# Mutating a nanobody against a NIPSNAP domain-containing protein

The target was a bacterial NIPSNAP domain-containing protein.

Target sequence: MKAKVVEKVKFAPGKWKEAGALMKNFMEMAQKQGFPPVKIYGFISGGDVVQTLNFVTDWDSLGNMETVMDKMFSDPRMLEMMEKWSNVVESHEVSILKELSPEELGM

Starting nanobody, numbered sequentially rather than by an antibody scheme: QVQLQESGGGLVQPGGSLRLSCAASGTIGRIFLVGWYRQAPGKERELVASIARLGGTLYAESVEGRFTISRDNVKNTLYLQMNSLKPEDTAMYYCRDLYTYSWGQGTQVTVSS

Folding the sequences together gives this model.
Amino acid sequence: MKAKVVEKVKFAPGKWKEAGALMKNFMEMAQKQGFPPVKIYGFISGGDVVQTLNFVTDWDSLGNMETVMDKMFSDPRMLEMMEKWSNVVESHEVSILKELSPEELGM
Amino acid sequence: QVQLQESGGGLVQPGGSLRLSCAASGTIGRIFLVGWYRQAPGKERELVASIARLGGTLYAESVEGRFTISRDNVKNTLYLQMNSLKPEDTAMYYCRDLYTYSWGQGTQVTVSS
Repeated sequence: MKAKVVEKVKFAPGKWKEAGALMKNFMEMAQKQGFPPVKIYGFISGGDVVQTLNFVTDWDSLGNMETVMDKMFSDPRMLEMMEKWSNVVESHEVSILKELSPEELGM
Repeated sequence: QVQLQESGGGLVQPGGSLRLSCAASGTIGRIFLVGWYRQAPGKERELVASIARLGGTLYAESVEGRFTISRDNVKNTLYLQMNSLKPEDTAMYYCRDLYTYSWGQGTQVTVSS
């Protein structure tokens, strides 16, 4: 089953530069570890415009996603970076989405 | 939002054992990475152990071989089996969702004669 992962991240005030450096390191590690391309979206409008980004990855299957993430989360370097990340964000929300067809919705 | 509730702390003699539990609520089966932290008086919180969704684990060097982290997927509950406890293991123990950074309230473990 294909999956779309959306990670909505709100950054702490005054932490943009530190967060930017960490994002670069995350992207480099993710690419090497077999993540699909990461797309980054900001809000143009809505209640989350201030200091909020969406990081989006599209996976061919949930099983592949879980395997890649398990390897990454077993790496002490990744956990060290995630600890630093926790100091620069106010929130980090994760959604896993499935695309639905009109037929699945009775259309 | 996931809510985390720890239990199983208490007073134990050196060399004894305890099993801590962390019940997750709200979003069953969505916890990709969870761990136990501890904080001794006057010290910073430190990672004790973590477990990924498919069972990949990491342990702090000070507890490796003595502590075992595990997960019950049916109950969505996390465990820390602590064996061969030492006075140095005395701390408040916290469950944490390491992917979304949510904390539990903590449970006290005291290892004393």

All structures and binding outcomes were computed, and none was tested by experiment.

## 1. p.Ser50Met

The p.Ser50Met variant, built from the starting design, was predicted to be the stronger binder. In CDR2, serine had only grazed target Leu79, whereas the longer methionine lay against Leu79 and Glu83. The pose also shifted: binder Arg30 gained a salt bridge to target Asp70, and binder Phe32 exchanged target Ile96 for Asp70 and Phe73, although binder Tyr37 lost target Glu83. This variant became the template.

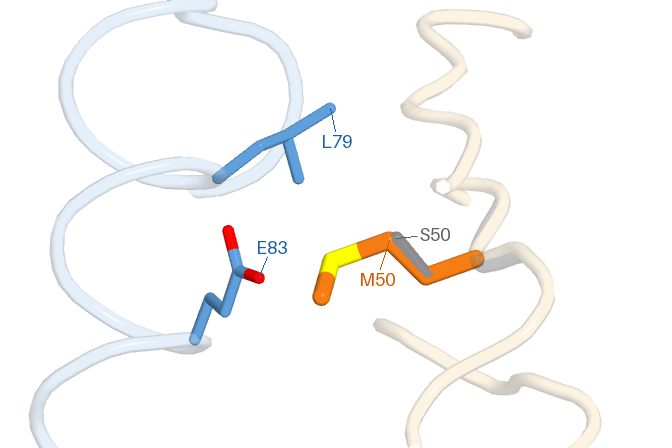
Mutation p.Ser50Met is shown with the old side chain gray, the new one orange, and target Leu79 and Glu83 blue. Only one of the repeated predictions is pictured each time, with dashes for its possible hydrogen bonds; the description keeps to bonds found in a majority of the models.

## 2. p.Phe32Tyr

Mutation p.Phe32Tyr yielded a binder expected to grip about as firmly as the template. The CDR1 ring kept target Glu66, Met69, Asp70 and Phe73, losing only Met65. The added hydroxyl appeared tolerable but offered no clear benefit, and the template stayed unchanged.

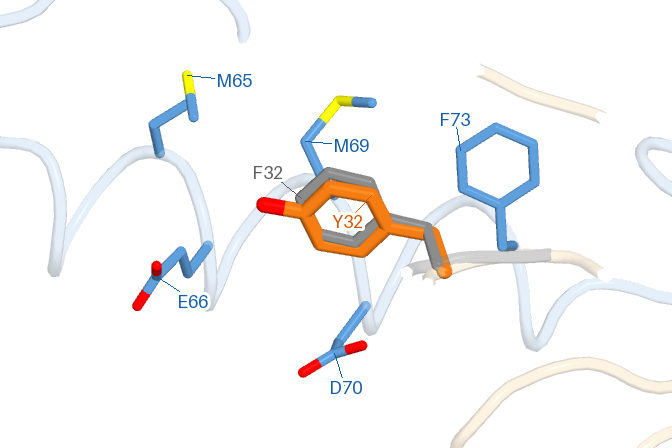
Mutation p.Phe32Tyr is shown with target Met65, Glu66, Met69, Asp70 and Phe73.

## 3. p.Tyr99Phe

As a result of p.Tyr99Phe, predicted affinity fell. Without its hydroxyl, this CDR3 residue lost its hydrogen bond to target Glu7. The ring kept target Met69 but left Phe73 and Val94 for Ile96, suggesting that the bond had also positioned it. Tyrosine was retained.

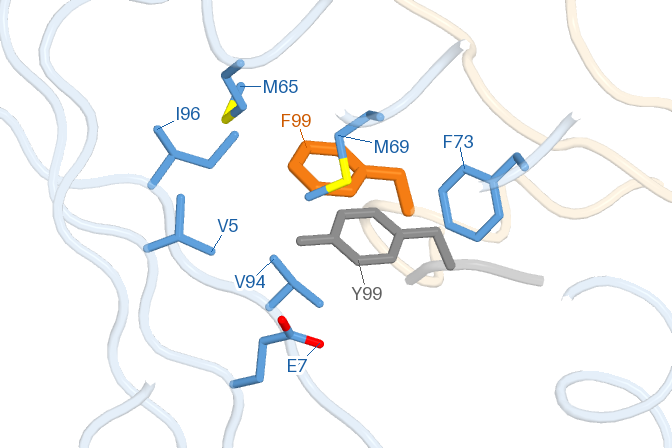
Target Glu7, Met69, Phe73, Val94 and Ile96 appear around p.Tyr99Phe.

## 4. p.Phe32Gln, p.Met50Leu, p.Leu54Tyr and p.Leu58Asp

With p.Phe32Gln, p.Met50Leu, p.Leu54Tyr and p.Leu58Asp made together, binding was predicted to be severely compromised. The variant could not be placed reliably on the target and was discarded. Losing the ring at binder position 32, or bringing an aspartate near target Leu79 and Glu80, may have hurt, but neither effect was isolated.

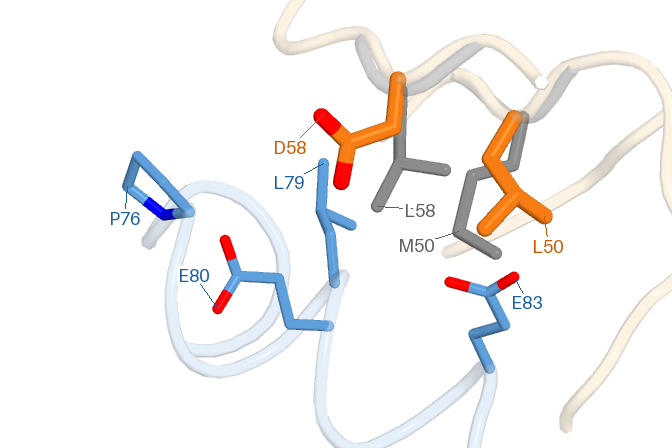
Mutations p.Leu58Asp and p.Met50Leu are overlaid on the template's pose near target Pro76, Leu79, Glu80 and Glu83.

## 5. p.Phe32Ile

Built from the template, the p.Phe32Ile variant was modelled as much the weaker binder. Isoleucine reached target Met69 and Phe73 but not Met65, Glu66 or Asp70, and binder Arg30 lost its salt bridge to target Asp70. A branched side chain probably covered this helix less well than a flat ring, and phenylalanine stayed.

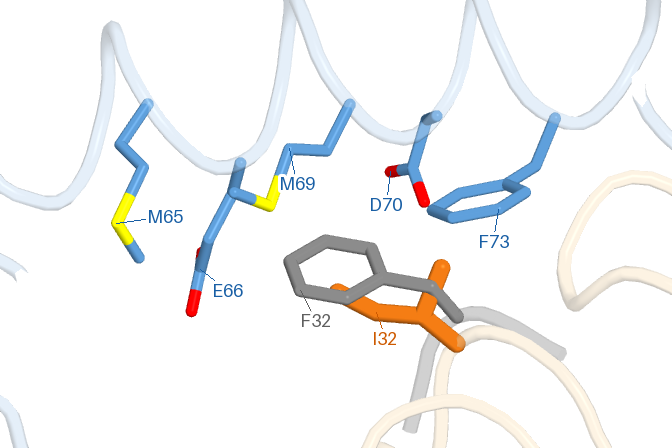
Target Met65, Glu66, Met69, Asp70 and Phe73 are drawn with p.Phe32Ile.

## 6. p.Gly56Tyr

Mutation p.Gly56Tyr gave a binder predicted to hold the target far less firmly. In CDR2, glycine had brushed target Leu79, while tyrosine rested on Ser74. Binder Arg30 lost its salt bridges to target Glu66 and Asp70, and binder Tyr99 left target Phe73. The bulky ring may have disturbed the wider fit, and it was not kept.

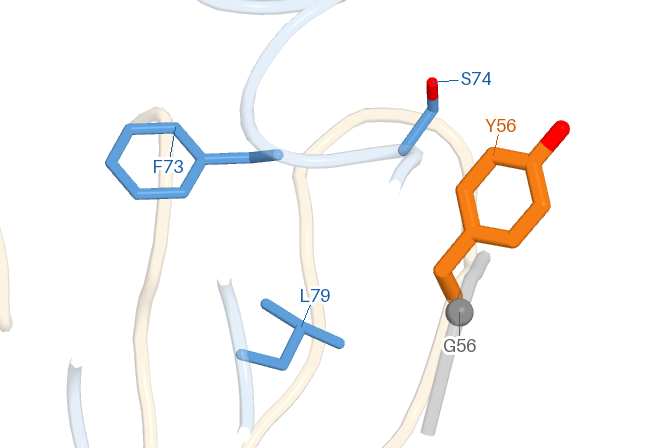
Mutation p.Gly56Tyr appears beside target Phe73, Ser74 and Leu79.

## 7. p.Tyr101Leu

Through p.Tyr101Leu, a large amount of predicted affinity was gained. This CDR3 position gave up a hydrogen bond to target Trp85, kept Val89 and His92, and added Ser86. Binder Tyr99 gained packing and a backbone hydrogen bond with target His92, and binder Ile28 reached target Val94. The smaller leucine probably let the loop settle closer. This variant became the template.

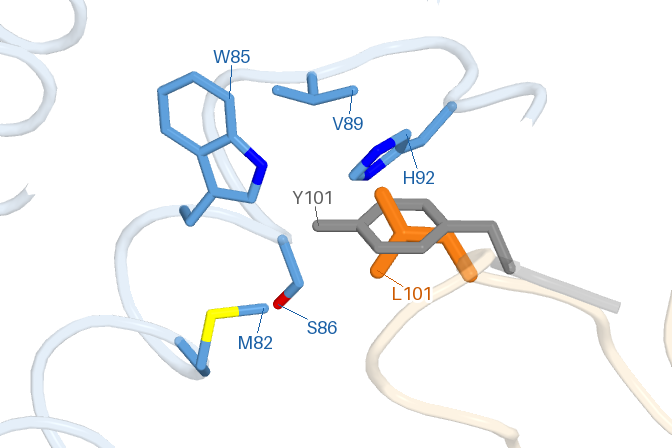
Target Trp85, Ser86, Val89 and His92 appear around p.Tyr101Leu.

## 8. p.Thr100Asp

With p.Thr100Asp, binding was expected to be greatly impaired. The CDR3 threonine had rested on target Val94, whereas aspartate only skimmed Val94 and His92. The salt bridge from binder Arg30 to target Asp70 also disappeared. A charged group probably suited the nonpolar valine poorly, and threonine was retained.

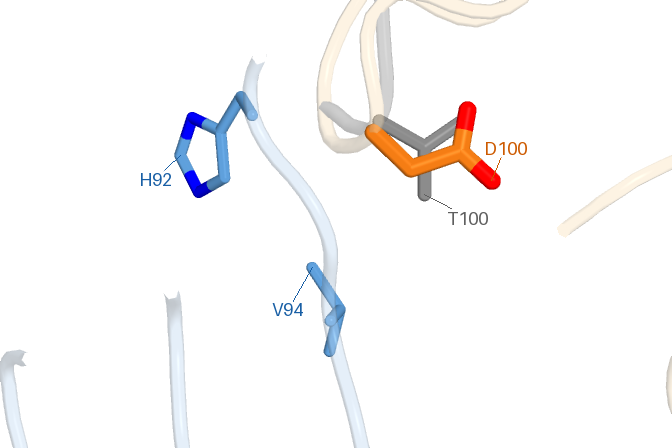
Mutation p.Thr100Asp is shown with target His92 and Val94.

## 9. p.Leu54Val

The p.Leu54Val variant was computed to be a weaker binder than the template. Both side chains lay against target Asp70 from CDR2, so the contacts did not explain the difference. Leucine stayed.

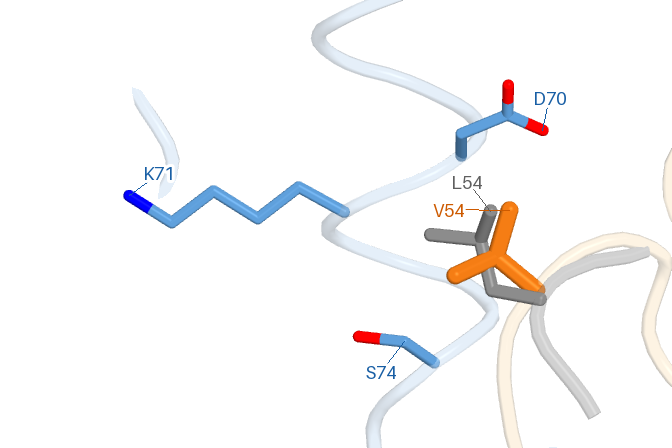
Target Asp70, Lys71 and Ser74 are drawn with p.Leu54Val.

## 10. p.Ala52Val, p.Leu54Phe, p.Tyr99Arg and p.Thr100Ile

Combining p.Ala52Val, p.Leu54Phe, p.Tyr99Arg and p.Thr100Ile yielded a far looser predicted grip. No dependable pose emerged, and the set was dropped. Arginine could in principle pair with target Glu7, but may have replaced the ring poorly against Met69, Phe73 and Val94. Its effect could not be separated from the others.

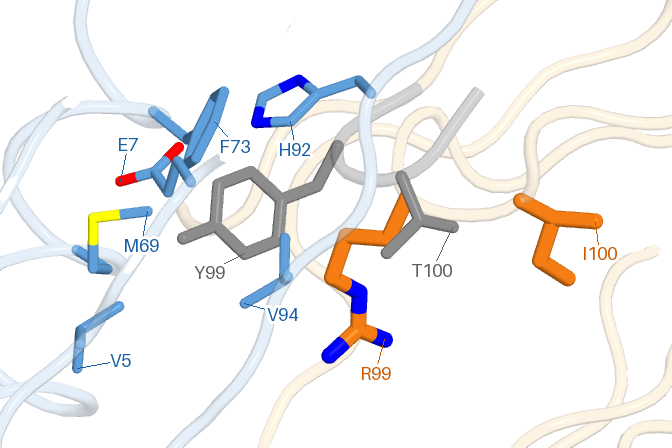
Mutations p.Tyr99Arg and p.Thr100Ile are overlaid on the template's pose near target Glu7, Met69, Phe73, His92 and Val94.

## 11. p.Ala52Met

As a result of p.Ala52Met, much of the modelled affinity was lost. Methionine kept this CDR2 position's contact with target Phe73 and added Ser74, but binder Leu47, Leu58 and Tyr99 lost packing with target Glu83, Glu80 and His92, respectively. The site appeared too tight for a long side chain, and alanine was retained.

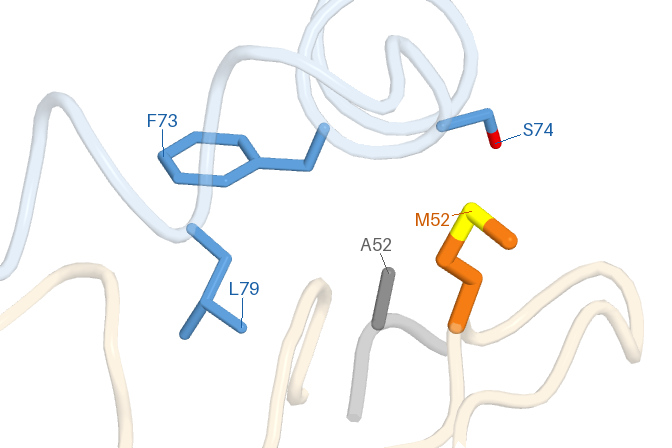
Mutation p.Ala52Met appears beside target Phe73, Ser74 and Leu79.

## 12. p.Leu54Ile, p.Gly56Ala, p.Leu58Ile and p.Thr100Asn

With p.Leu54Ile, p.Gly56Ala, p.Leu58Ile and p.Thr100Asn, binding was predicted to suffer greatly. Binder Ile54 and Ala56 reached target Ser74, but binder Ile58 lost target Glu80, and binder Asn100 scarcely met target Val94. Binder Arg30 and Phe32 also lost interactions with target Asp70. The change at position 100 echoed step 8, though no single mutation could be blamed. None was kept.

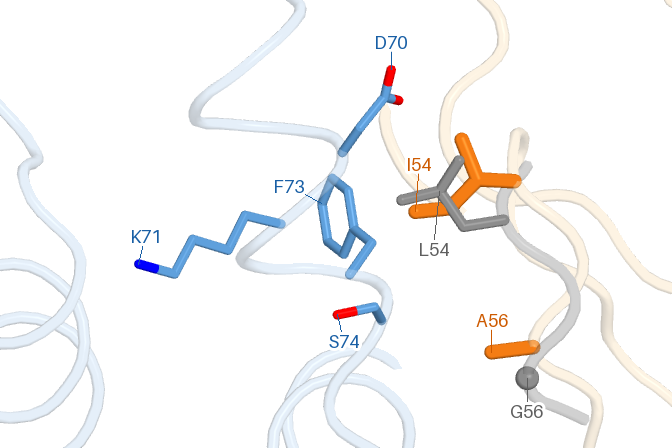
Target Asp70, Lys71, Phe73 and Ser74 appear around p.Leu54Ile and p.Gly56Ala.

## 13. p.Tyr99Ser

Built from the template, the p.Tyr99Ser variant was predicted to be by far the weaker binder. Its placement was uncertain. Tyrosine had spanned target Glu7, His92 and Val94 in the strands and Met69 and Phe73 in a helix, a gap serine was probably too short to bridge. Tyrosine stayed.

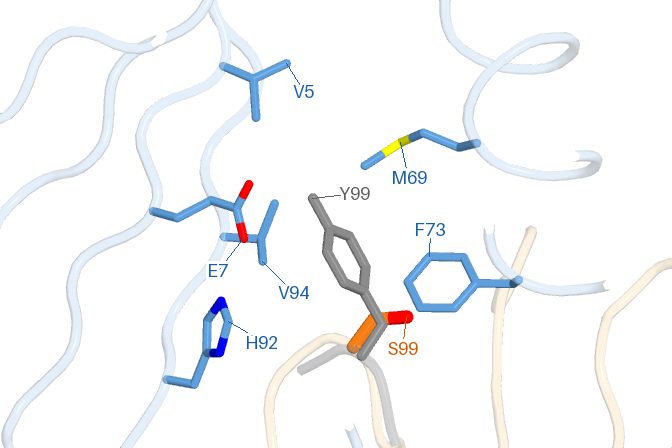
Mutation p.Tyr99Ser is shown with target Glu7, Met69, Phe73, His92 and Val94.

## 14. p.Leu58Val

Mutation p.Leu58Val produced a binder expected to grip less firmly. The shorter CDR2 side chain kept target Leu79 but lost Glu80, suggesting that leucine's reach mattered. The template was unchanged.

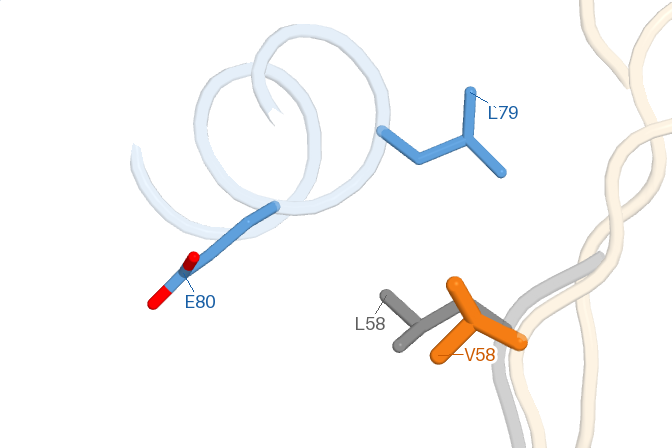
Target Leu79 and Glu80 are drawn with p.Leu58Val.

## 15. p.Phe32His

Following p.Phe32His, computed affinity dropped sharply. Histidine kept target Glu66, Met69 and Phe73, and replaced packing against Asp70 with a hydrogen bond. That bond apparently did not compensate for a smaller, more polar ring beside nonpolar residues. Phenylalanine was retained.

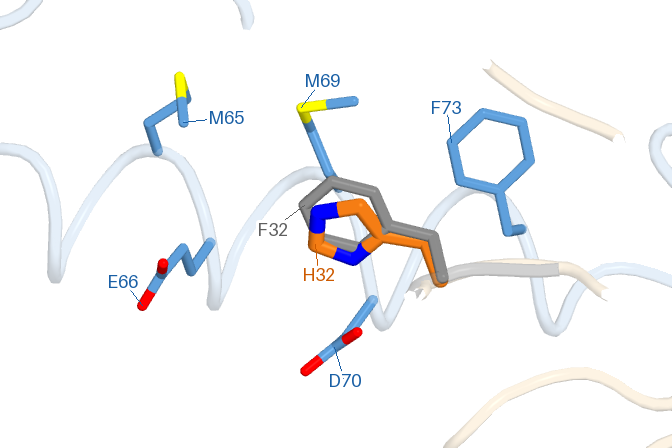
Mutation p.Phe32His appears beside target Glu66, Met69, Asp70 and Phe73.

## 16. p.Gly29Arg

With p.Gly29Arg, predicted binding was essentially untouched. The CDR1 glycine had made no consistent contact, whereas arginine lay against target Leu62 and formed a salt bridge with Glu66. Binder Ile28 meanwhile lost target Val94, which may have offset the gain. The template stayed as it was.

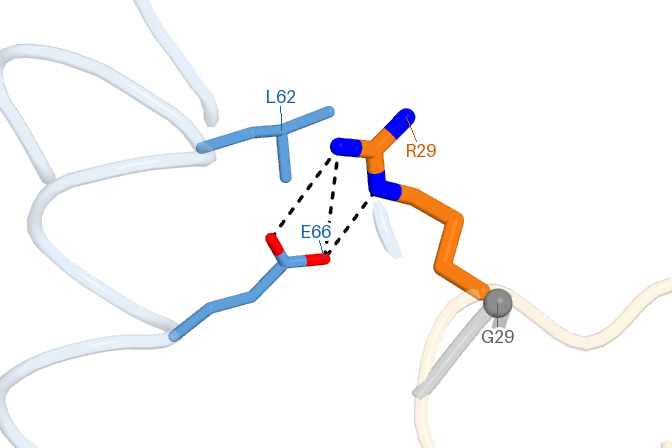
Mutation p.Gly29Arg is shown with target Leu62 and Glu66.

## 17. p.Arg30Asn, p.Leu33Phe, p.Leu58Phe and p.Thr100His

The variant carrying p.Arg30Asn, p.Leu33Phe, p.Leu58Phe and p.Thr100His was predicted to be far less able to bind. It had no trustworthy pose and was discarded. Removing a positive charge near target Glu66 and Asp70, or crowding Leu79 with rings, offered plausible but unseparated causes.

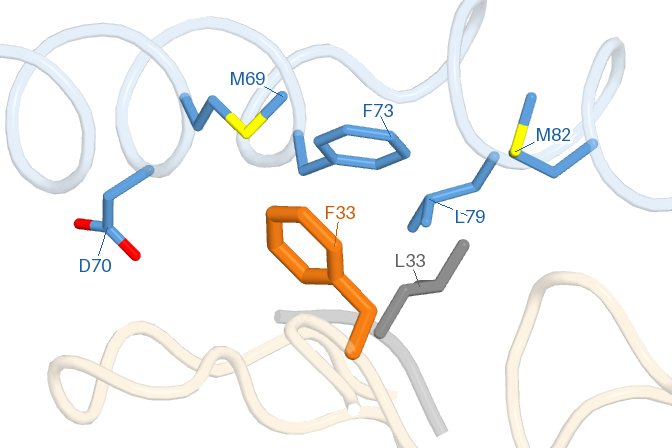
Target Met69, Asp70, Phe73, Leu79 and Met82 appear around p.Leu33Phe.

## 18. p.Gly29Arg, p.Arg30Leu, p.Met50Thr and p.Gly56Val

Built from the template, the variant with p.Gly29Arg, p.Arg30Leu, p.Met50Thr and p.Gly56Val was modelled as the stronger binder. Binder position 30 traded salt bridges to target Glu66 and Asp70 for nonpolar contact with Val94 and Ile96, while binder Arg29 and Arg53 paired with target Glu66. Binder Thr50 kept target Leu79 but left Glu83, which regained its hydrogen bond to binder Tyr37. Binder Val56 only grazed target Ser74, and binder Leu33 lost target Met82.

Since p.Gly29Arg alone had been neutral, the benefit may have come from covering the target's strands while other arginines served its acidic helix. No single mutation could be credited, and the whole set was carried forward.

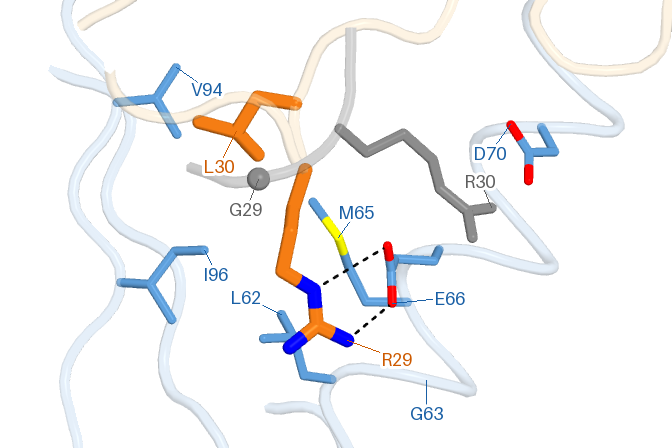
Mutations p.Arg30Leu and p.Gly29Arg are shown with target Leu62, Glu66, Asp70, Val94 and Ile96.

## Final design and target preferences

Step 18 gave the best design, predicted to bind far better than the start, with a confidently modelled interface. Its net mutations were p.Gly29Arg, p.Arg30Leu, p.Ser50Thr, p.Gly56Val and p.Tyr101Leu.

Final sequence: QVQLQESGGGLVQPGGSLRLSCAASGTIRLIFLVGWYRQAPGKERELVATIARLGVTLYAESVEGRFTISRDNVKNTLYLQMNSLKPEDTAMYYCRDLYTLSWGQGTQVTVSS

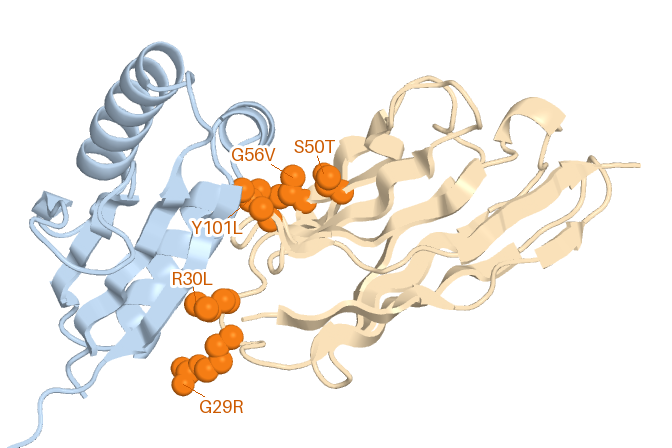
The final complex is shown with the target pale blue, the binder pale orange, and side chains differing from the start as orange spheres.

The predictions favored two aromatic anchors on the binder: phenylalanine or tyrosine at 32 against target Met69 and Phe73, and tyrosine at 99 with its hydroxyl available to target Glu7. They preferred leucine at binder positions 54, 58 and 101, alanine at 52 and threonine at 100. Target Glu66 and Asp70 appeared to want arginine partners, supplied in the end by binder Arg29 and Arg53. Target Val94 and Ile96 accepted binder Leu30, and target Leu79 accepted methionine or threonine at binder position 50, although Leu30 and Thr50 were seen only in combination.

On the binder, the predictions disfavored isoleucine or histidine at 32, phenylalanine or serine at 99, a negative charge at 100, shortening to valine at 54 or 58, and side chains as large as methionine at 52 or tyrosine at 56.